# Antibody Fv variants against a PqqD family protein

The target was a PqqD family protein from an Acidobacteriota bacterium: MKRKRNFLAMTPLRARDWNVGEDGRVRVLVPRYGSHRFGRWLAARVDRGPIRVRLDQTGSLVWKACDGTRNVAQIAEQVAPDLQAGSDEIHDRMSTYFRELEVSRFIRWQ

Starting Fv, with heavy (HC) and light (LC) chains each numbered sequentially: VH: EVQLVESGGGLVQPGGSLRLSCATSGFTFGDYYMSWVRQAPGKGLVWIGEVSIKSDSPNYTPSLKDQFTISRDNAKNTLYLQMNSLRAEDTAVYYCTRITHNQSIFGSRGGDYWGQGTLVTVSS VL: DIQMTQSPSSLSASVGDRVTITCRASQDIILFSNWYQQKPGKAPKLLIYYGFALESGVPSRFSGSGSGTDFTFTISSLQPEDIATYYCQQNFGGPWTFGQGTKLEIK

Modelled complex:
């Protein structure tokens, strides 16, 4: 999908609550019934918490870096040492990661 | 080369028990969630459950959780399915599958490699 | 449990045709739908994950789309080797569930 501006210069911001599990990986919290007033009321009544969507180890590092202060290029540089991968591989992985985060609406662009 | 090989299938009487094994090679077994899926003859696929990398968080289809136990031995690169109180409706080909965690940010994309399956027949 | 309702149950098409299979989830699963191909006597093969992404080594004639509750699997130009049963599967919430399958035949 083409964008109007340079993807690497875009700044992502997490758009969902999240926590970290015992394995060190992020869980993104997704409301089961939506975040609308009725959905929150229903979730409380059926005694089920939000759906926890687990990220992989590298994805967890990327997610934590999506705090609205770093663009995609900066995030890629930050996580590159943990991946021990060449710059072409890092950019391909970042492209995949951010496409998935965008389609899932887990992030928004600043 | 990634390989998954199921074994332990066969004919068993109703009420019996059976333990299936899935021997793996060609990847770092301890880095992957693993799953069992079954398919009754001529029918669709039914997820049985999955096990985390440490075997400390098994997750099952609710109707099967009292009957089946998934475990793993990371030292032997082997996944197991213990099946108890078997009934005719449990007759199926049982597949083990590896849950991918590579290029996707979600890690768990689905079963990227599957074994050949082992047939379990529950019959008098 | 989240139900996956797959349509059609069977389909005949000619080589070169565009083939479309749909899957509807009983609740919003965002993008967490996978598509599998199963040839007779063989184990399933993952083709599409997270609604749209191609698994490594899968030909580009296969594609997936959709989000929320409605998901579509497409073969842009049917080939003889595509004879199989196709399954959708949700991995949004446990238990993971499969559609009932679509048997694809070539005419």
């Amino acid at each position: 999908m083409k964008r109007k501006r340079n993807f690497l210069a875009m700044t992502p911001l997490r758009a969902r609550d999240w926590n970290v599990g015992e394995d060190g990986r992020v869980r993104v919290l997704v409301p089961r019934y939506g975040s609308h007033r009725f959905g929150r009321w229903l979730a409380a009544r059926v005694d089920r918490g939000p759906i926890r969507v687990r990220l992989d180890q590298t994805g967890s590092l990327v997610w934590k870096a999506c705090d609205g202060t770093r663009n995609v290029a900066q995030i890629a540089e930050q996580v590159a040492p943990d991946l021990q991968a060449g710059s072409d591989e890092i950019h391909d992985r970042m492209s995949t990661y951010f496409r998935e985060l965008e389609v899932s609406r887990f992030i928004r662009w600043q | 080369e990634v390989q998954l090989v199921e074994s332990g299938g066969g004919l068993v009487q109703p009420g019996g028990s059976l333990r299936l094994s899935c021997a793996t090679s060609g990847f770092t077994f301890g880095d992957y969630y693993m799953s069992w899926v079954r398919q009754a003859p001529g029918k669709g696929l039914v997820w049985i459950g999955e096990v985390s990398i440490k075997s400390d968080s098994p997750n099952y289809t609710p109707s099967l959780k009292d009957q089946f136990t998934i475990s793993r031995d990371n030292a032997k690169n082997t996944l197991y399915l213990q099946m108890n109180s078997l009934r005719a409706e449990d007759t199926a080909v049982y597949y083990c599958t590896r849950i991918t965690h590579n290029q996707s940010i979600f890690g768990s994309r689905g079963g990227d490699y599957w074994g050949q399956g082992t047939l379990v027949t529950v019959s008098s | 449990d989240i139900q996956m309702t797959q349509s059609p149950s069977s389909l005949s098409a000619s080589v070169g045709d565009r083939v479309t299979i749909t899957c509807r989830a009983s609740q919003d699963i965002i993008l967490f739908s996978n598509w599998y191909q199963q040839k007779p006597g063989k184990a399933p093969k993952l083709l599409i994950y997270y609604g749209f992404a191609l698994e490594s080594g899968v030909p580009s004639r296969f594609s997936g789309s959709g989000s929320g509750t409605d998901f579509t699997f497409t073969i842009s130009s049917l080939q003889p080797e595509d004879i199989a049963t196709y399954y959708c599967q949700q991995n949004f919430g446990g238990p993971w569930t499969f559609g009932q399958g679509t048997k694809l035949e070539i005419k």

All structures and binding changes were computed, and none was checked by experiment.

## LC Ala53Arg

LC Ala53, in CDR-L2, had no stable contact with the target. The arginine variant outperformed the starting design in silico and became the parent. LC Arg53 formed a salt bridge with target Glu100, so the gain probably came from a long, positive side chain reaching an acid that alanine could not.

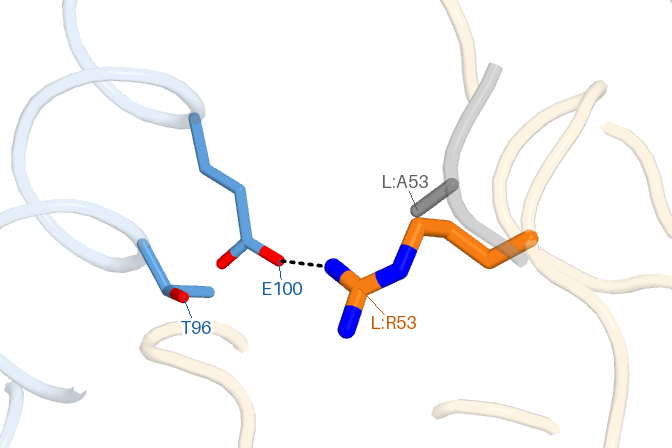
LC Ala53Arg beside target Thr96 and Glu100, with the old side chain gray, the new one orange and target residues blue. The close-ups each come from a single predicted structure, whose polar contacts are dashed; the description keeps to bonds found in a majority of the models.

## HC His101Glu / LC Gly93Leu

HC His101, in CDR-H3, grazed target Arg25 and Asp56, while LC Gly93, in CDR-L3, brushed target Ile51. The predicted effect was strongly negative, and the parent was kept. The variant could not be placed reliably on the target, leaving no contacts to show which swap was responsible.

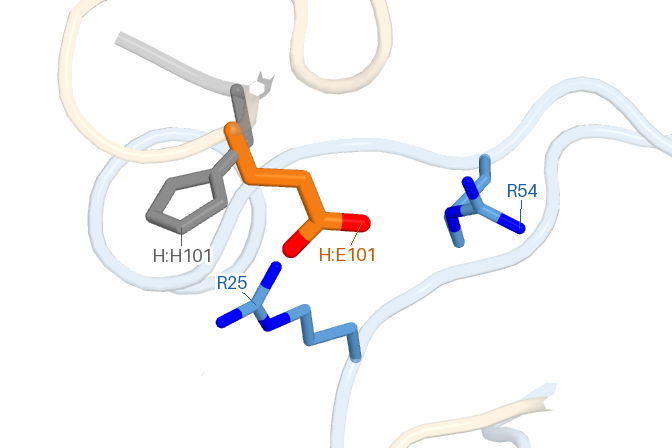
HC His101Glu laid onto the parent's pose, with target Arg25 and Arg54.

## HC Asp56Ser/Ile105Gly/Gly107Asp

HC Asp56, in CDR-H2, lay at the edge of target Glu22. In CDR-H3, Ile105 rested against target Gly59, Val62, Tyr97, Glu100 and Leu101, with backbone hydrogen bonds to target Asp56 and Glu100. HC Gly107 paired with the backbone of target Arg54.

This variant was expected to be a stronger binder, and all three swaps were carried forward. HC Ser56 hydrogen-bonded to target Glu22, and HC Asp107 kept the backbone pairing while adding salt bridges to target Arg25 and Arg54. HC Gly105 gave up the hydrophobic packing but still held target Asp56, and nearby HC Gln103 gained hydrogen bonds to target Thr58 and Arg93. Better charge matching may have outweighed the lost packing, though no swap was isolated.

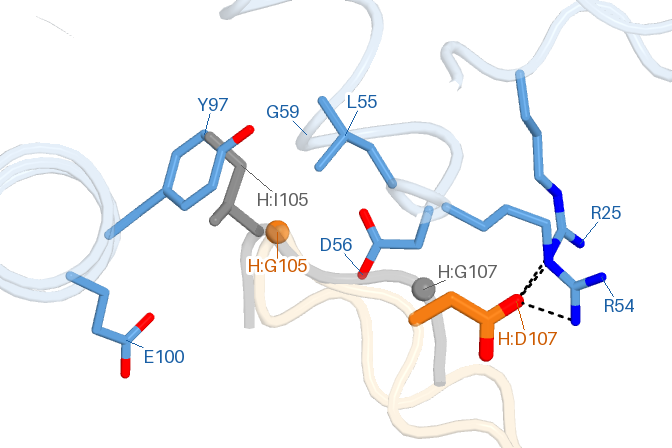
HC Ile105Gly/Gly107Asp with target Arg25, Arg54, Asp56, Tyr97 and Glu100.

## HC Gly105Ser / LC Phe32Tyr

HC Gly105 bonded to target Asp56 through its backbone, and LC Phe32, in CDR-L1, lay against target Val53 and Phe106. By the model, the variant was far less likely to bind, and it was dropped. Its position on the target was uncertain. Each swap added a hydroxyl near nonpolar surface, which can be costly without a hydrogen-bond partner.

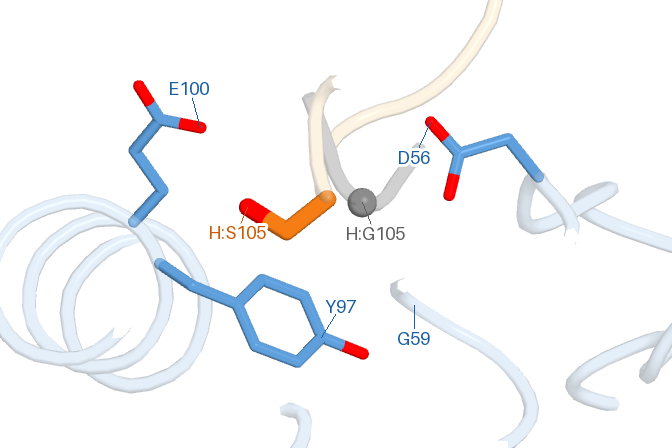
HC Gly105Ser with target Asp56, Gly59, Tyr97 and Glu100.

## HC Gly105Asp / LC Leu31Arg/Gly94Trp

HC Gly105 held target Asp56, LC Leu31 touched target Glu100 and Val103, and LC Gly94 just reached target Arg48. The result was a large predicted loss, so the parent stayed. No dependable complex emerged. An acid near target Asp56 may have been repelled, but the added charge and bulk on the LC could also have been responsible.

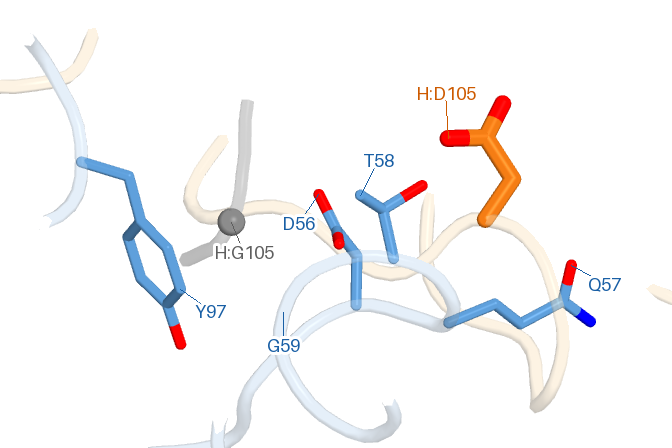
HC Gly105Asp superimposed on the parent's pose, near target Asp56, Thr58, Gly59 and Tyr97.

## HC Ser104Gly / LC Arg53Glu/Gly93Arg

The backbone of HC Ser104 hydrogen-bonded to target Asp56. LC Arg53 lay against target Thr96 and paired with Glu100, and LC Gly93 skimmed target Ile51. The variant underperformed badly in silico and was discarded. Its binding mode was unresolved, but reversing the charge that faced target Glu100 plausibly turned attraction into repulsion.

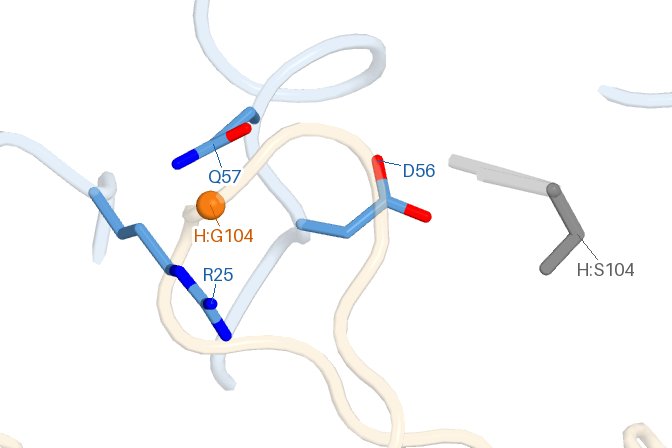
HC Ser104Gly laid onto the parent's pose, with target Arg25, Asp56 and Gln57.

## HC Ser56Val / LC Tyr50Phe/Arg53Val

HC Ser56 hydrogen-bonded to target Glu22, while LC Tyr50 and Arg53 met target Glu100 through packing and a salt bridge, respectively. A weaker binder was expected from these swaps, and none was retained. LC Phe50 preserved the packing, but neither valine could replace the polar bond it removed, and HC Gln103 lost its hydrogen bonds to the target. A new salt bridge from HC Arg109 to target Glu100 apparently did not compensate.

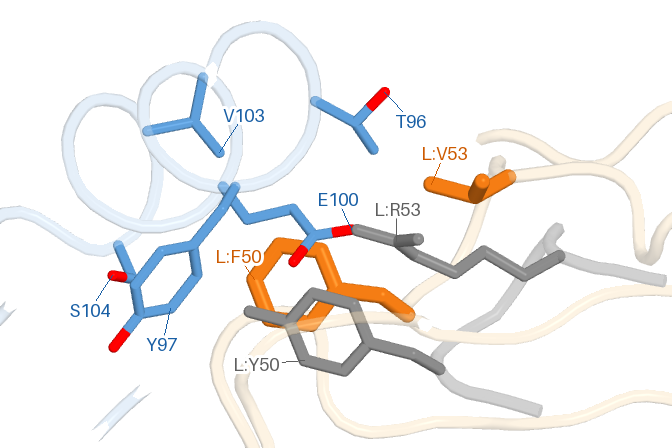
LC Tyr50Phe/Arg53Val with target Thr96, Tyr97, Glu100, Val103 and Ser104.

## HC Gly105Arg / LC Arg53Lys/Gly93Glu

HC Gly105 bonded to target Asp56, LC Arg53 contacted target Thr96 and Glu100, and LC Gly93 was marginally in touch with target Ile51. The predicted effect was sharply negative, leaving the parent in place. No trustworthy arrangement was found. Lysine conserved the positive charge, so suspicion fell more on the two glycines, each replaced by a charged residue near nonpolar surface.

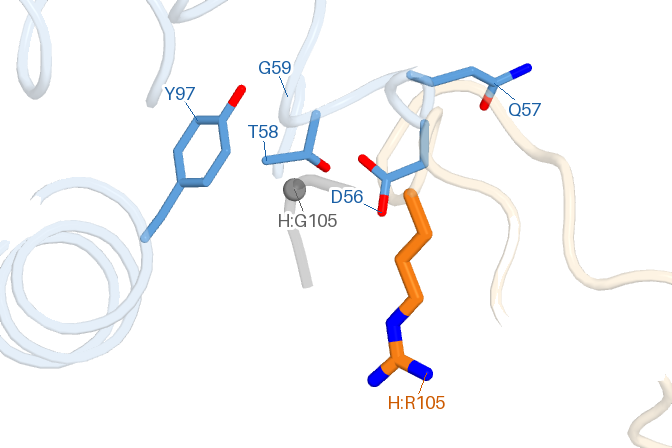
HC Gly105Arg overlaid on the parent's pose, near target Asp56, Thr58, Gly59 and Tyr97.

## HC Ser56Asp/Asp107Thr

HC Ser56 bonded to target Glu22, and HC Asp107 engaged target Arg25 and Arg54. The variant was less likely to bind, by the model, and was set aside. HC Asp56 again put an acid beside target Glu22, while HC Thr107 lost the salt bridges and backbone pairing. Poorer charge matching at both sites probably outweighed new contacts from HC Asp31 and Ile53 to target Arg25.

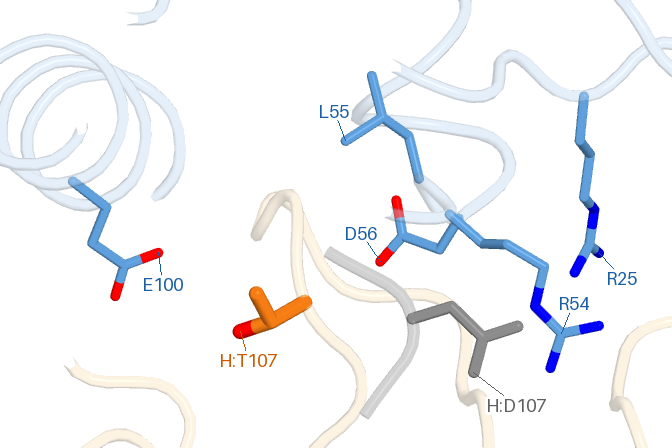
HC Asp107Thr with target Arg25, Arg54, Leu55, Asp56 and Glu100.

## HC His101Glu / LC Leu31Ile

In this parent, HC His101 hydrogen-bonded to target Arg25, and LC Leu31 rested on target Glu100 and Val103. The pair gave a predicted gain, and the variant became the parent. HC Glu101 formed a salt bridge with target Arg25, the likelier source of the gain, since LC Ile31 retained only the Glu100 contact. This cast suspicion on LC Gly93Leu in the earlier pairing with HC His101Glu, although the parents differed.

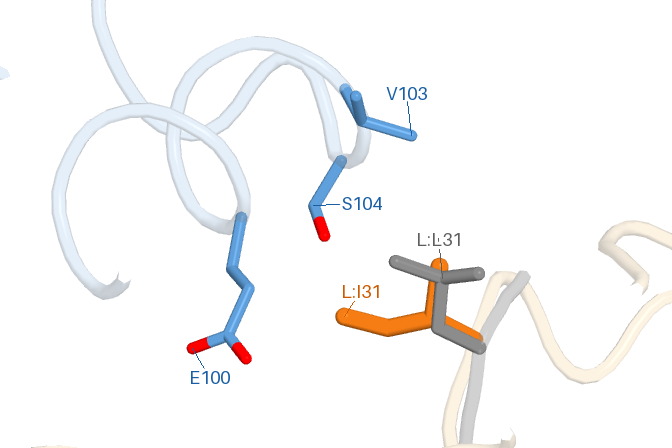
LC Leu31Ile with target Glu100, Val103 and Ser104.

## HC Ser56Pro / LC Phe92Leu

HC Ser56 bonded to target Glu22, and LC Phe92, in CDR-L3, covered target Val30, Ile51 and Val53. The variant underperformed the parent in silico and was not kept. HC Pro56 made no lasting contact, and LC Leu92 reached only target Ile51, suggesting that leucine was too small to span this hydrophobic patch.

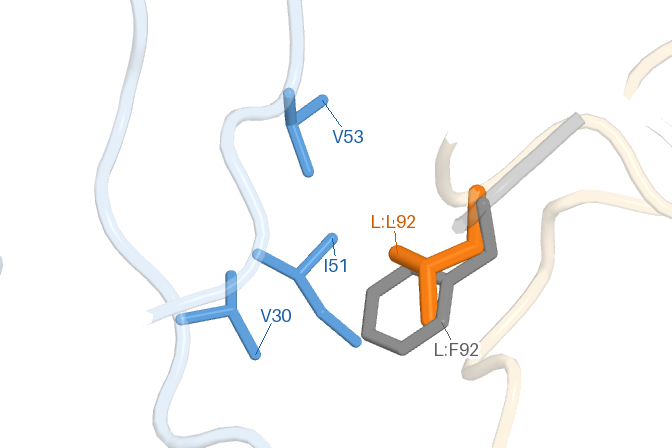
LC Phe92Leu with target Val30, Ile51 and Val53.

## HC Ser56Gly / LC Phe92Leu

The same positions were changed, with HC Ser56 facing target Glu22 and LC Phe92 on the hydrophobic patch. A predicted loss followed, and the parent remained. HC Gly56 made no stable contact and LC Leu92 again touched only target Ile51, although LC Ile30 picked up target Val30. Both Leu92 variants also lacked the serine's hydrogen bond, so the two costs could not be separated.

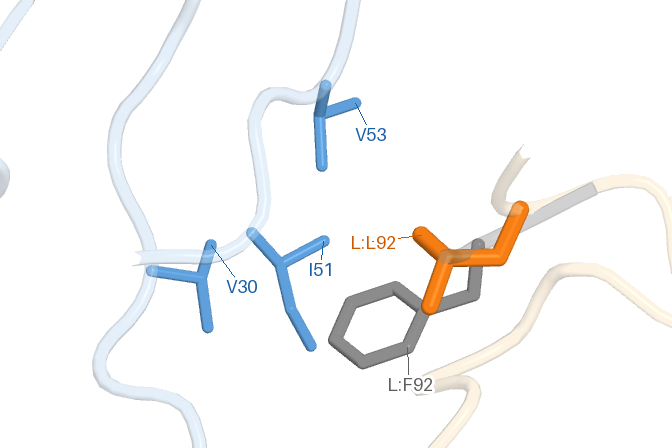
LC Phe92Leu in the HC Ser56Gly variant, beside target Val30, Ile51 and Val53.

## HC Tyr33Pro/Ser104Asp / LC Gly94Arg

HC Tyr33, in CDR-H1, hydrogen-bonded to target Asp23 and leaned on target Arg54. HC Ser104 bonded to target Asp56, and LC Gly94 grazed target Arg48. The variant was expected to be a much weaker binder and was rejected. The Fv docked differently, with HC Pro33 out of steady contact, HC Asp104 brushing target Arg52, and LC Arg94 near the like-charged target Arg32. Losing the tyrosine and introducing charges may both have destabilized the original arrangement.

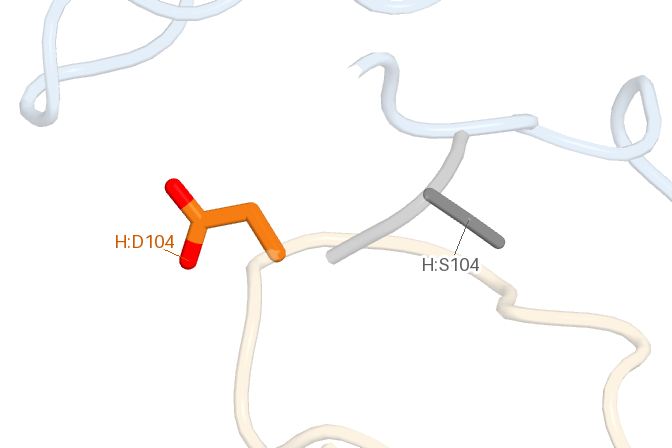
HC Ser104Asp with the parent laid onto the new pose, where no target residue was close enough to draw.

## HC Ser57Pro/Asn102Arg / LC Tyr50Leu

HC Ser57 had no persistent target contact, HC Asn102 only skimmed target Asp56, and LC Tyr50 lay against target Glu100. The predicted effect was positive, and all three swaps were kept. Their own contacts did not explain it: HC Pro57 stayed clear, HC Arg102 remained peripheral, and LC Leu50 hardly reached target Glu100. However, HC Ser55 and Ser56 gained backbone hydrogen bonds to target Glu22, perhaps because proline stiffened CDR-H2.

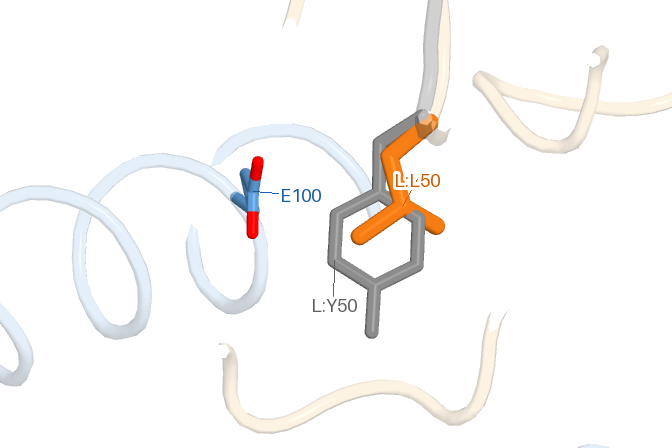
LC Tyr50Leu beside target Glu100.

## Final design

The last variant was the best overall and far outperformed the starting design in silico, with a confidently modelled interface. It carried HC Asp56Ser/Ser57Pro/His101Glu/Asn102Arg/Ile105Gly/Gly107Asp and LC Leu31Ile/Tyr50Leu/Ala53Arg.

Final sequence: VH: EVQLVESGGGLVQPGGSLRLSCATSGFTFGDYYMSWVRQAPGKGLVWIGEVSIKSSPPNYTPSLKDQFTISRDNAKNTLYLQMNSLRAEDTAVYYCTRITERQSGFDSRGGDYWGQGTLVTVSS VL: DIQMTQSPSSLSASVGDRVTITCRASQDIIIFSNWYQQKPGKAPKLLIYLGFRLESGVPSRFSGSGSGTDFTFTISSLQPEDIATYYCQQNFGGPWTFGQGTKLEIK

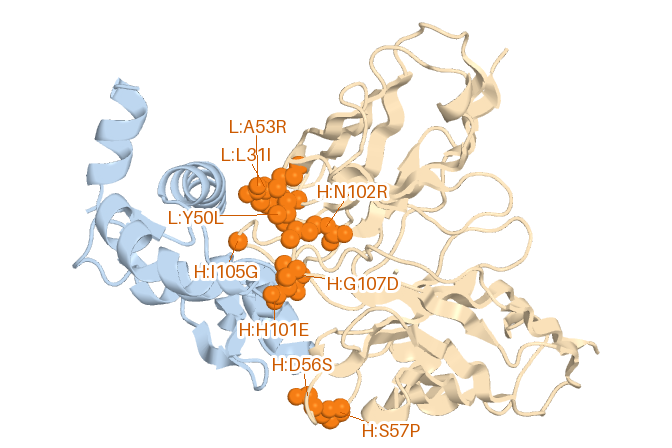
The whole final complex, with the target pale blue, the Fv pale orange and side chains that differ from the start as orange spheres.

## What the predictions favored

The predictions favored matched charges: arginine at LC 53 for target Glu100, the only swap tested alone, and acids at HC 101 and 107 for target Arg25 and Arg54. Target Glu22 was best met by serine at HC 56, and target Asp56 by the backbone of HC 103–105.

Aromatic residues supplied much of the modelled packing. HC Phe106 sat among target Val53, Leu55, Tyr97, Leu101 and Phe106, LC Phe92 covered target Val30, Ile51 and Val53, and HC Tyr33 lay on target Arg54.

The predictions argued against acids facing target Glu22 or Glu100, polar or charged side chains at HC 105, shrinking LC Phe92, and replacing LC Gly93 or Gly94. Each of these warnings came from combined swaps, so none was established alone.